# Nanobody mutations against lumazine synthase

The target is bacterial 6,7-dimethyl-8-ribityllumazine synthase.

Target sequence: MSRFLIVEARFYDHLNDMLVAGARAALTAAGHQVDVITVPGALEIPGAIALADGAGDYDGYVGIGVVIRGETYHFEIVAGESARGIMALTMDGIAIGNGILTVENEQQALVRADPAQKDKGGEAAKAAIALLKLRERFGA

Starting nanobody, numbered sequentially along the chain: EVQLQASGGGLVQAGGSLRLSCAASRSISGALYMGWYRQAPGKQRELVASILSSGSIHYPDSVKGRFAISRDNAENTVYLQMNSLKPEDTAVYYCNTLFDGGRSFWGQGTQVTVSS

Predicted structure:
């Protein structure tokens, strides 16, 4: 049994709820404890994970959010920098699953968030579990 | 090990109403997510209503204002009230339930046919 923290950014409440449900289901299926916190936006997810890991209360993390392309370059920055921030943390040995959807429209997000369809929240949780197992295997 | 029984489908004229039921073989009070889906021939299955353990409800634009999802924990049943039905609503309707611990269950489909 390990402790996981879901860090979510809620711009689309229903889509976030679906992603969190999928992630929670996958984590509890593996016998883990799950807490959830909310941050203002996807750009805050990597920093919140870093702060939580520094405090030492959690073994693994799932980042959850929905980024839908709009008119401006803002989408590219949020999608790219949130992913880059998570990647940097994983290269330091922090077990993180990236469940931040980066999509062109709401229908793409819905299919991916739905636990009965693509279940990207559940897939991100499984990725976090896999990284934690690898960290344990390699003594990190 | 959860059986979901969907019922209430049938033939109805445009503008009519139907109420679908999804009866579970055990308590649904612990369900994280419950949803109604439909699949027309040659099309992909699509979500038409969902209700989460929080009570949060979602409808896609194609059915918003016409369909209503509800749950009755005492009867272990989820309902879909479908009003102002259109020929485009013709499909096989399915229910799905996701429980804590990661198991997702599908009901058998019930056919809804809306004639013009």
């Amino acid at each position: 049994m390990s402790r996981f923290l879901i860090v979510e950014a809620r711009f689309y409440d229903h889509l976030n709820d679906m992603l969190v449900a999928g992630a929670r289901a996958a984590l509890t299926a593996a016998g883990h404890q799950v807490d959830v916190i909310t941050v203002p936006g996807a750009l805050e997810i990597p920093g919140a994970i870093a702060l939580a890991d520094g405090a030492g209360d959690y073994d693994g993390y799932v980042g959850i959010g929905v980024v839908i392309r709009g008119e401006t370059y803002h989408f590219e920055i949020v999608a790219g920098e949130s992913a880059r921030g998570i990647m940097a943390l994983t290269m330091d040995g922090i077990a993180i699953g990236n469940g931040i959807l980066t999509v062109e429209n709401e229908q793409q997000a819905l299919v991916r968030a739905d636990p009965a369809q693509k279940d990207k929240g559940g897939e991100a949780a499984k990725a976090a579990i896999a990284l934690l197992k690898l960290r344990e295997r390699f003594g990190a | 090990e959860v059986q979901l029984q969907a019922s209430g489908g049938g033939l109805v004229q445009a503008g009519g109403s139907l109420r679908l039921s999804c009866a579970a073989s055990r308590s649904i009070s612990g369900a994280l997510y419950m949803g109604w889906y439909r699949q027309a021939p040659g099309k992909q299955r699509e979500l038409v209503a969902s209700i989460l353990s929080s009570g949060s409800i979602h409808y896609p634009d194609s059915v918003k204002g016409r369909f209503a999802i509800s749950r009755d924990n005492a009867e272990n049943t989820v309902y879909l009230q479908m009003n102002s039905l259109k020929p485009e609503d013709t499909a096989v309707y399915y229910c799905n339930t996701l429980f804590d611990g990661g198991r997702s269950f599908w009901g058998q489909g019930t056919q809804v046919t809306v004639s013009s």

All structures and binding outcomes here are computed predictions, not experimental measurements.

1. H58E with N96Q ranks far below the starting nanobody. In the starting model, H58 in CDR2 rests against the target's H14 and L110, and N96 in CDR3 against its A116. The mutant has no reliable docked position. A carboxylate beside leucine or a longer amide beside alanine could be responsible.

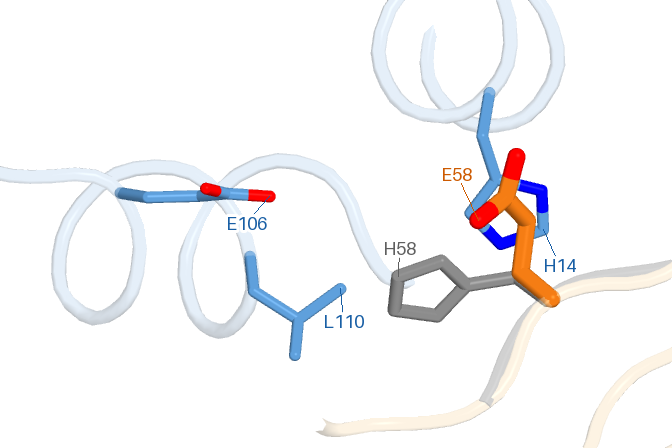
H58E laid onto the starting pose near target H14, E106 and L110, with the old side chain gray, the new one orange and target residues blue. Here and below, any dashes link polar atoms that lie close in one sampled model; the discussion ignores those that don't recur across predictions.

2. L32Y with S56A is expected to reduce affinity sharply. L32 in CDR1 lies against target A25, while S56 in CDR2 only grazes target H14 and D17. The mutant cannot be placed with confidence, perhaps because tyrosine is too bulky for the space beside that helix.

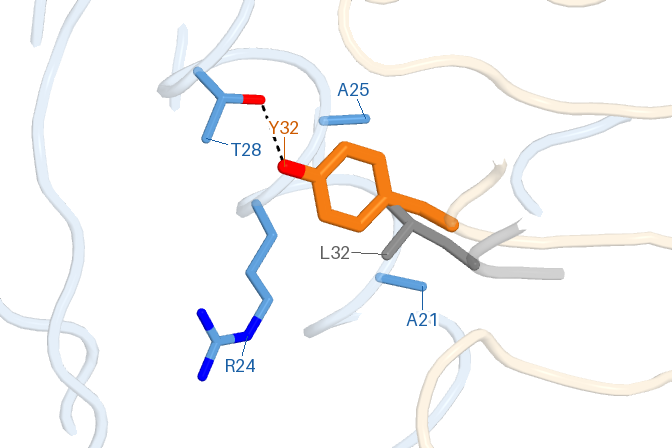
L32Y with target A21, R24, A25 and T28.

3. L52F with S54W ranks higher and becomes the incumbent. In CDR2, F52 extends leucine's contact with target D17 to M18 and A21. Where serine hardly reached D17, W54 hydrogen-bonds to it and lies against both D17 and A21. The binder's S56 also gains a hydrogen bond to D17, although its Y33 loses one to target D114. Fuller coverage of the helix plausibly explains the gain.

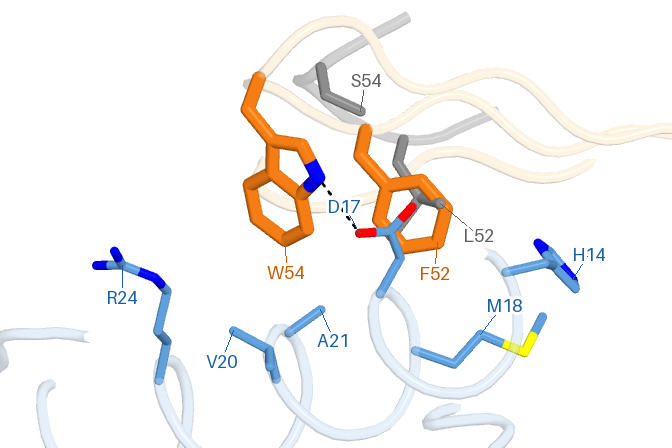
L52F and S54W with target D17, M18, V20, A21 and R24.

4. L98Y with D100F is computed to be strongly unfavorable. In the incumbent's CDR3, L98 sits against target A21, A25 and P115, and D100 hydrogen-bonds to target T28. No dependable pose emerges with the two rings, which may crowd a surface that smaller side chains already reach.

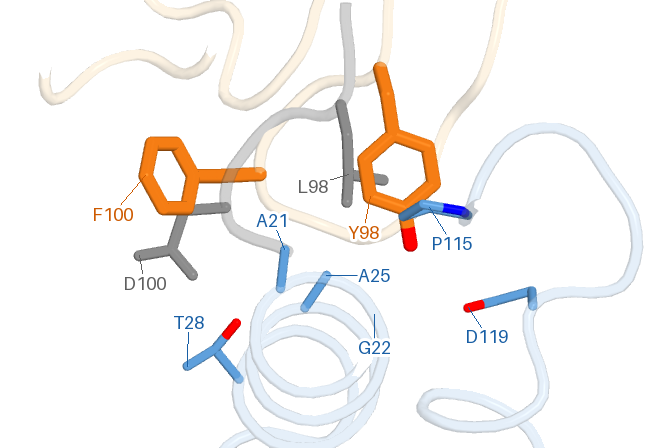
L98Y and D100F with target A21, A25, T28 and P115.

5. G101I with G102K is far inferior by the score. These CDR3 glycines only brush the target around A25 and A29, yet replacing them leaves the docking uncertain. The lost contacts seem too slight to explain this; the loop may need flexibility or clearance at one of these positions.

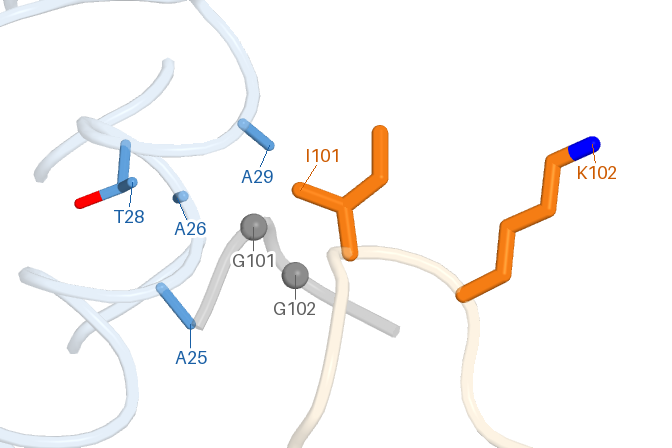
G101I and G102K laid onto the incumbent's pose near target A25, A26, T28 and A29.

6. S56L with N96L ranks much lower. Leucine cannot reproduce the side-chain hydrogen bond from S56 to target D17, and it puts a bulkier, nonpolar group where N96 meets target A116. The model finds no convincing pose, and either mutation could be the cause.

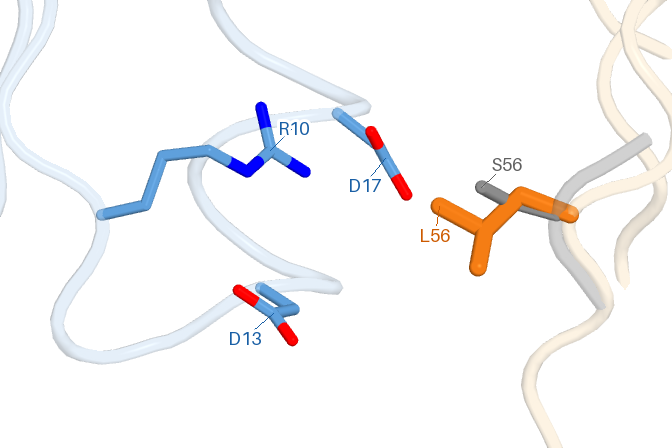
S56L laid onto the incumbent's pose near target R10, D13 and D17.

7. F52K with S56R brings a large drop in predicted affinity. Positive charges might seem suited to target D17, but the mutant has no trustworthy placement. It gives up both the serine's hydrogen bond to D17 and the ring that covers M18 and A21, nonpolar neighbors that probably suit lysine poorly.

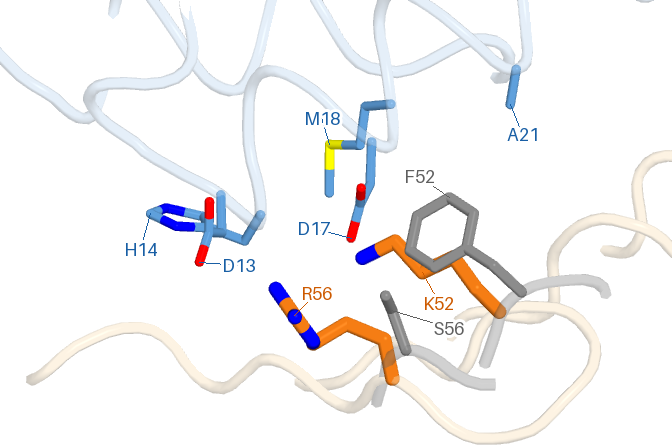
F52K and S56R with target D13, H14, D17, M18 and A21.

8. H58Y with G101D is superior by the score, and both mutations join the incumbent. Y58 lies against target H14 as histidine did, and D101 is as peripheral as glycine was. Elsewhere, the binder's W54 picks up target V20, its Y33 leaves target M18, and its D100 loses a hydrogen bond to target T28. These contacts do not clearly explain the gain, but position 101 evidently need not be glycine.

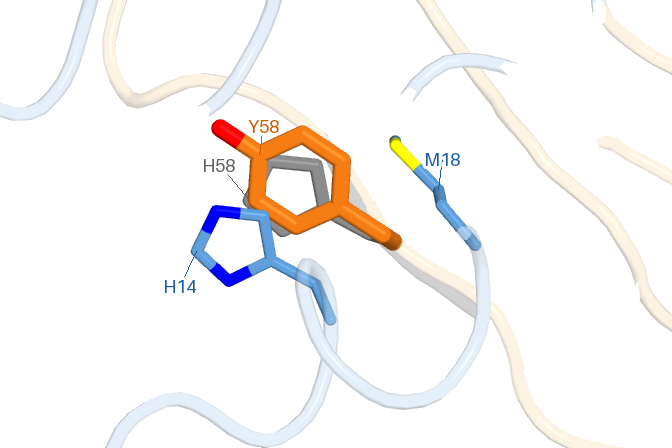
H58Y with target H14 and M18.

9. S56I with L98F is expected to weaken binding greatly. I56 loses the hydrogen bond to target D17 and scarcely reaches it. F98 keeps leucine's contacts with target A25 and P115 but loses A21. The binder's Y33 gains contacts with target M18 and D114, while its L32 comes away from target R24 and A25, suggesting that the larger side chains shift how the nanobody sits.

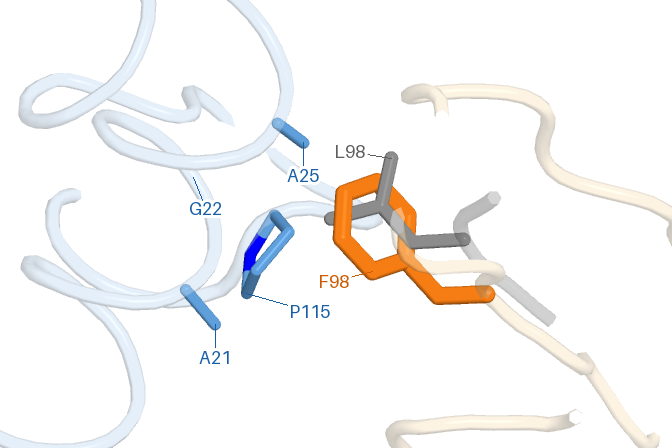
L98F with target A21, G22, A25 and P115.

10. N96D with L98S ranks far beneath the incumbent. Aspartate puts a charge beside target A116, and serine removes most of the hydrocarbon that spanned target A21, A25 and P115. No pose is well supported, consistent with this nonpolar patch needing a hydrophobic partner.

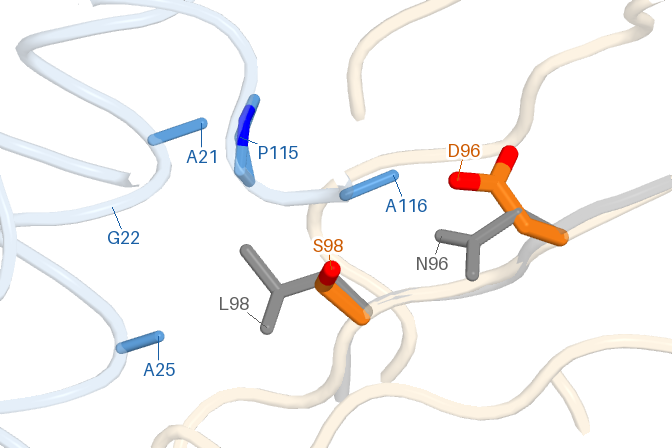
L98S and N96D laid onto the incumbent's pose near target A21, A25, P115 and A116.

11. F52V with W54S ranks about level with the incumbent, which is retained. V52 keeps target D17 but gives up M18 and A21, and S54 makes no lasting contact. The binder's S56 loses its hydrogen bond to D17, while its Y33 regains one to target D114. It is unclear why so much lost contact costs so little, but the two rings are not indispensable here.

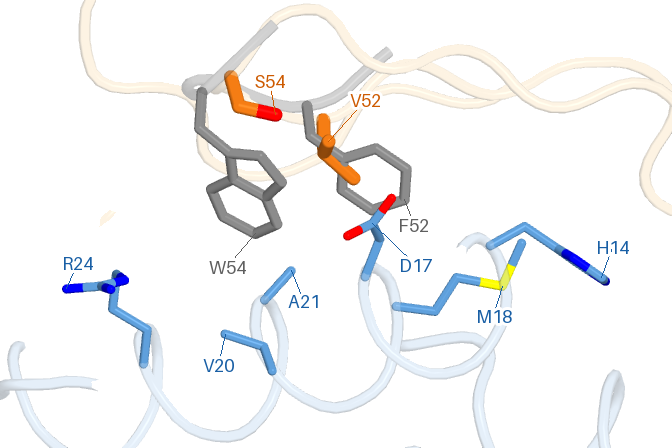
F52V and W54S with target D17, M18, V20, A21 and R24.

12. D100F with D101Q is computed to be highly unfavorable. F100 keeps the backbone hydrogen bond to target T28 but loses the one to A29. Q101 stays marginal, and the binder's W54 slips off target V20. These changes look modest for such a penalty, so removing two negative charges or exposing a phenyl ring may also matter.

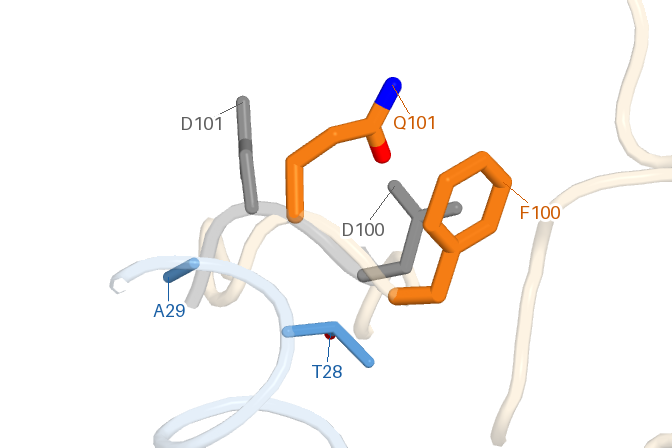
D100F and D101Q with target T28 and A29.

13. F52R with S56N falls far down the ranking. The phenyl ring over target D17, M18 and A21 and the serine bonded to D17 both go, and the complex is no longer modelled reliably. As with lysine, a long cation may fit position 52 badly, although position 56 changes in both designs.

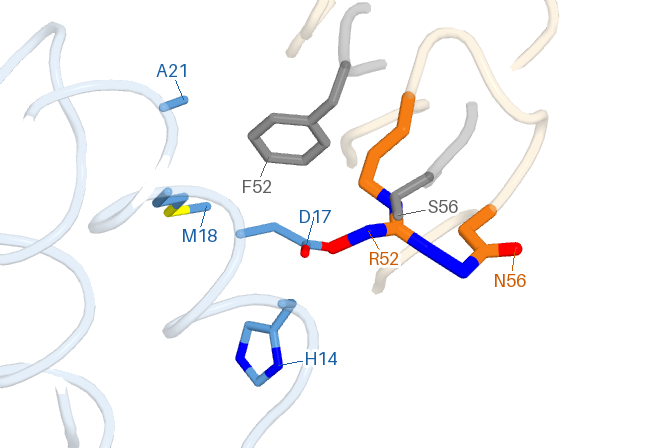
F52R and S56N with target H14, D17, M18 and A21.

14. S56R with G102V is expected to reduce affinity substantially. R56 replaces serine's hydrogen bond with salt bridges to target D13 and D17, but also approaches the like charge of target R10. V102 loses glycine's faint contacts, and the binder's W54 lifts off target V20 and A21. Repulsion, lost packing or a strained CDR3 may outweigh the new ion pairs.

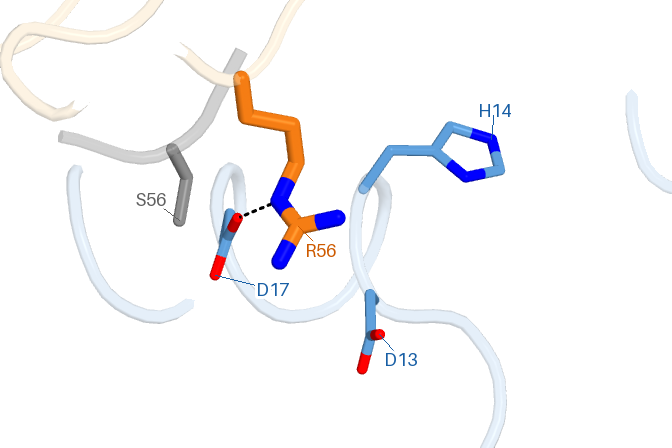
S56R with target D13, H14 and D17.

15. Y33F with F52V is computed to be favorable and becomes the incumbent. In CDR1, Y33 only skimmed target A21 and D114, whereas F33 settles against M18 and P115. V52 retains only target D17, but the binder's W54 now reaches target R24 and its Y58 meets target L110. Removing the hydroxyl and shrinking residue 52 may together let the ring seat on nonpolar surface.

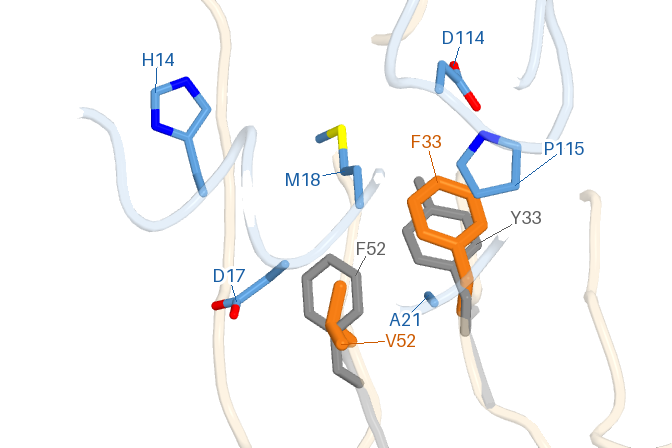
F52V and Y33F with target D17, M18, A21, D114 and P115.

16. W54P with S56L ranks lower. Proline makes no persistent contact where tryptophan hydrogen-bonded to target D17 and spread across V20, A21 and R24. L56 still touches D17 but no longer bonds to it. Losing both hydrogen bonds and the indole's packing is a likely cause, and proline may also constrain CDR2.

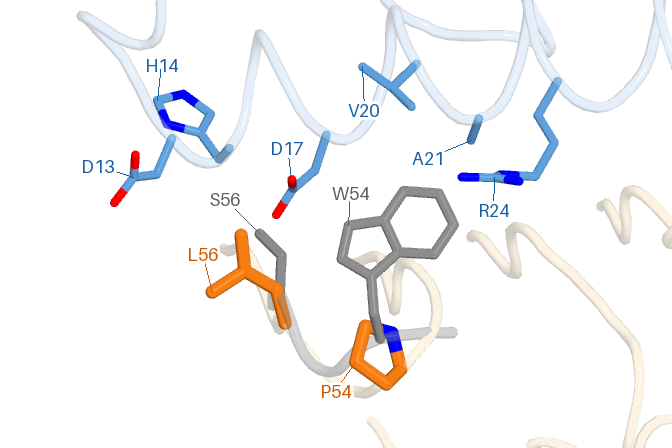
W54P and S56L with target D17, V20, A21 and R24.

The best overall is design 15, which carries Y33F, L52V, S54W, H58Y and G101D. It ranks far above the start, and its interface is predicted with confidence.

Final sequence: EVQLQASGGGLVQAGGSLRLSCAASRSISGALFMGWYRQAPGKQRELVASIVSWGSIYYPDSVKGRFAISRDNAENTVYLQMNSLKPEDTAVYYCNTLFDDGRSFWGQGTQVTVSS

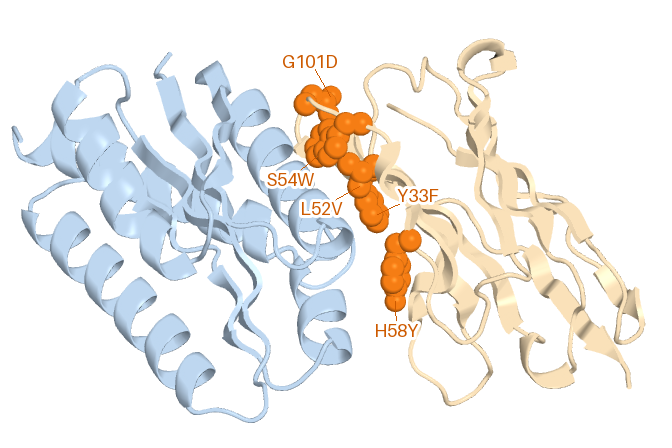
The final complex, with the target pale blue, the binder pale orange and side chains that differ from the start as orange spheres.

The predictions favor a binder that covers the target's helical face from H14 to A29 and the neighboring D114–A116 loop. Mutations were made in pairs, so preferences at single positions remain inferences. On the nonpolar surface, the favored binder residues are L32 against target R24 and A25, F33 against M18 and P115, and L98 between A25 and P115. The binder's Y58 supplies a ring for target H14, M18 and L110. Its framework contributes too, with Y37 hydrogen-bonding to target D114 and joining W106 and CDR3's N96 around target A116.

Around target D17, the models favor neutral partners on the binder: a hydrophobic residue at 52, where valine suffices, serine at 56, and tryptophan at 54 for both bonding and packing, though serine there was tolerated alongside V52. In CDR3, they favor keeping D100, whose backbone bonds to target T28, and G102, while position 101 accepts aspartate.

The changes to avoid, by these predictions, are positive charges at binder positions 52 and 56, rings at 32, 98 and 100, and a small polar residue at 98. Every design that replaces S56, N96, L98 or G102 ranks lower, even one that gains salt bridges to the target.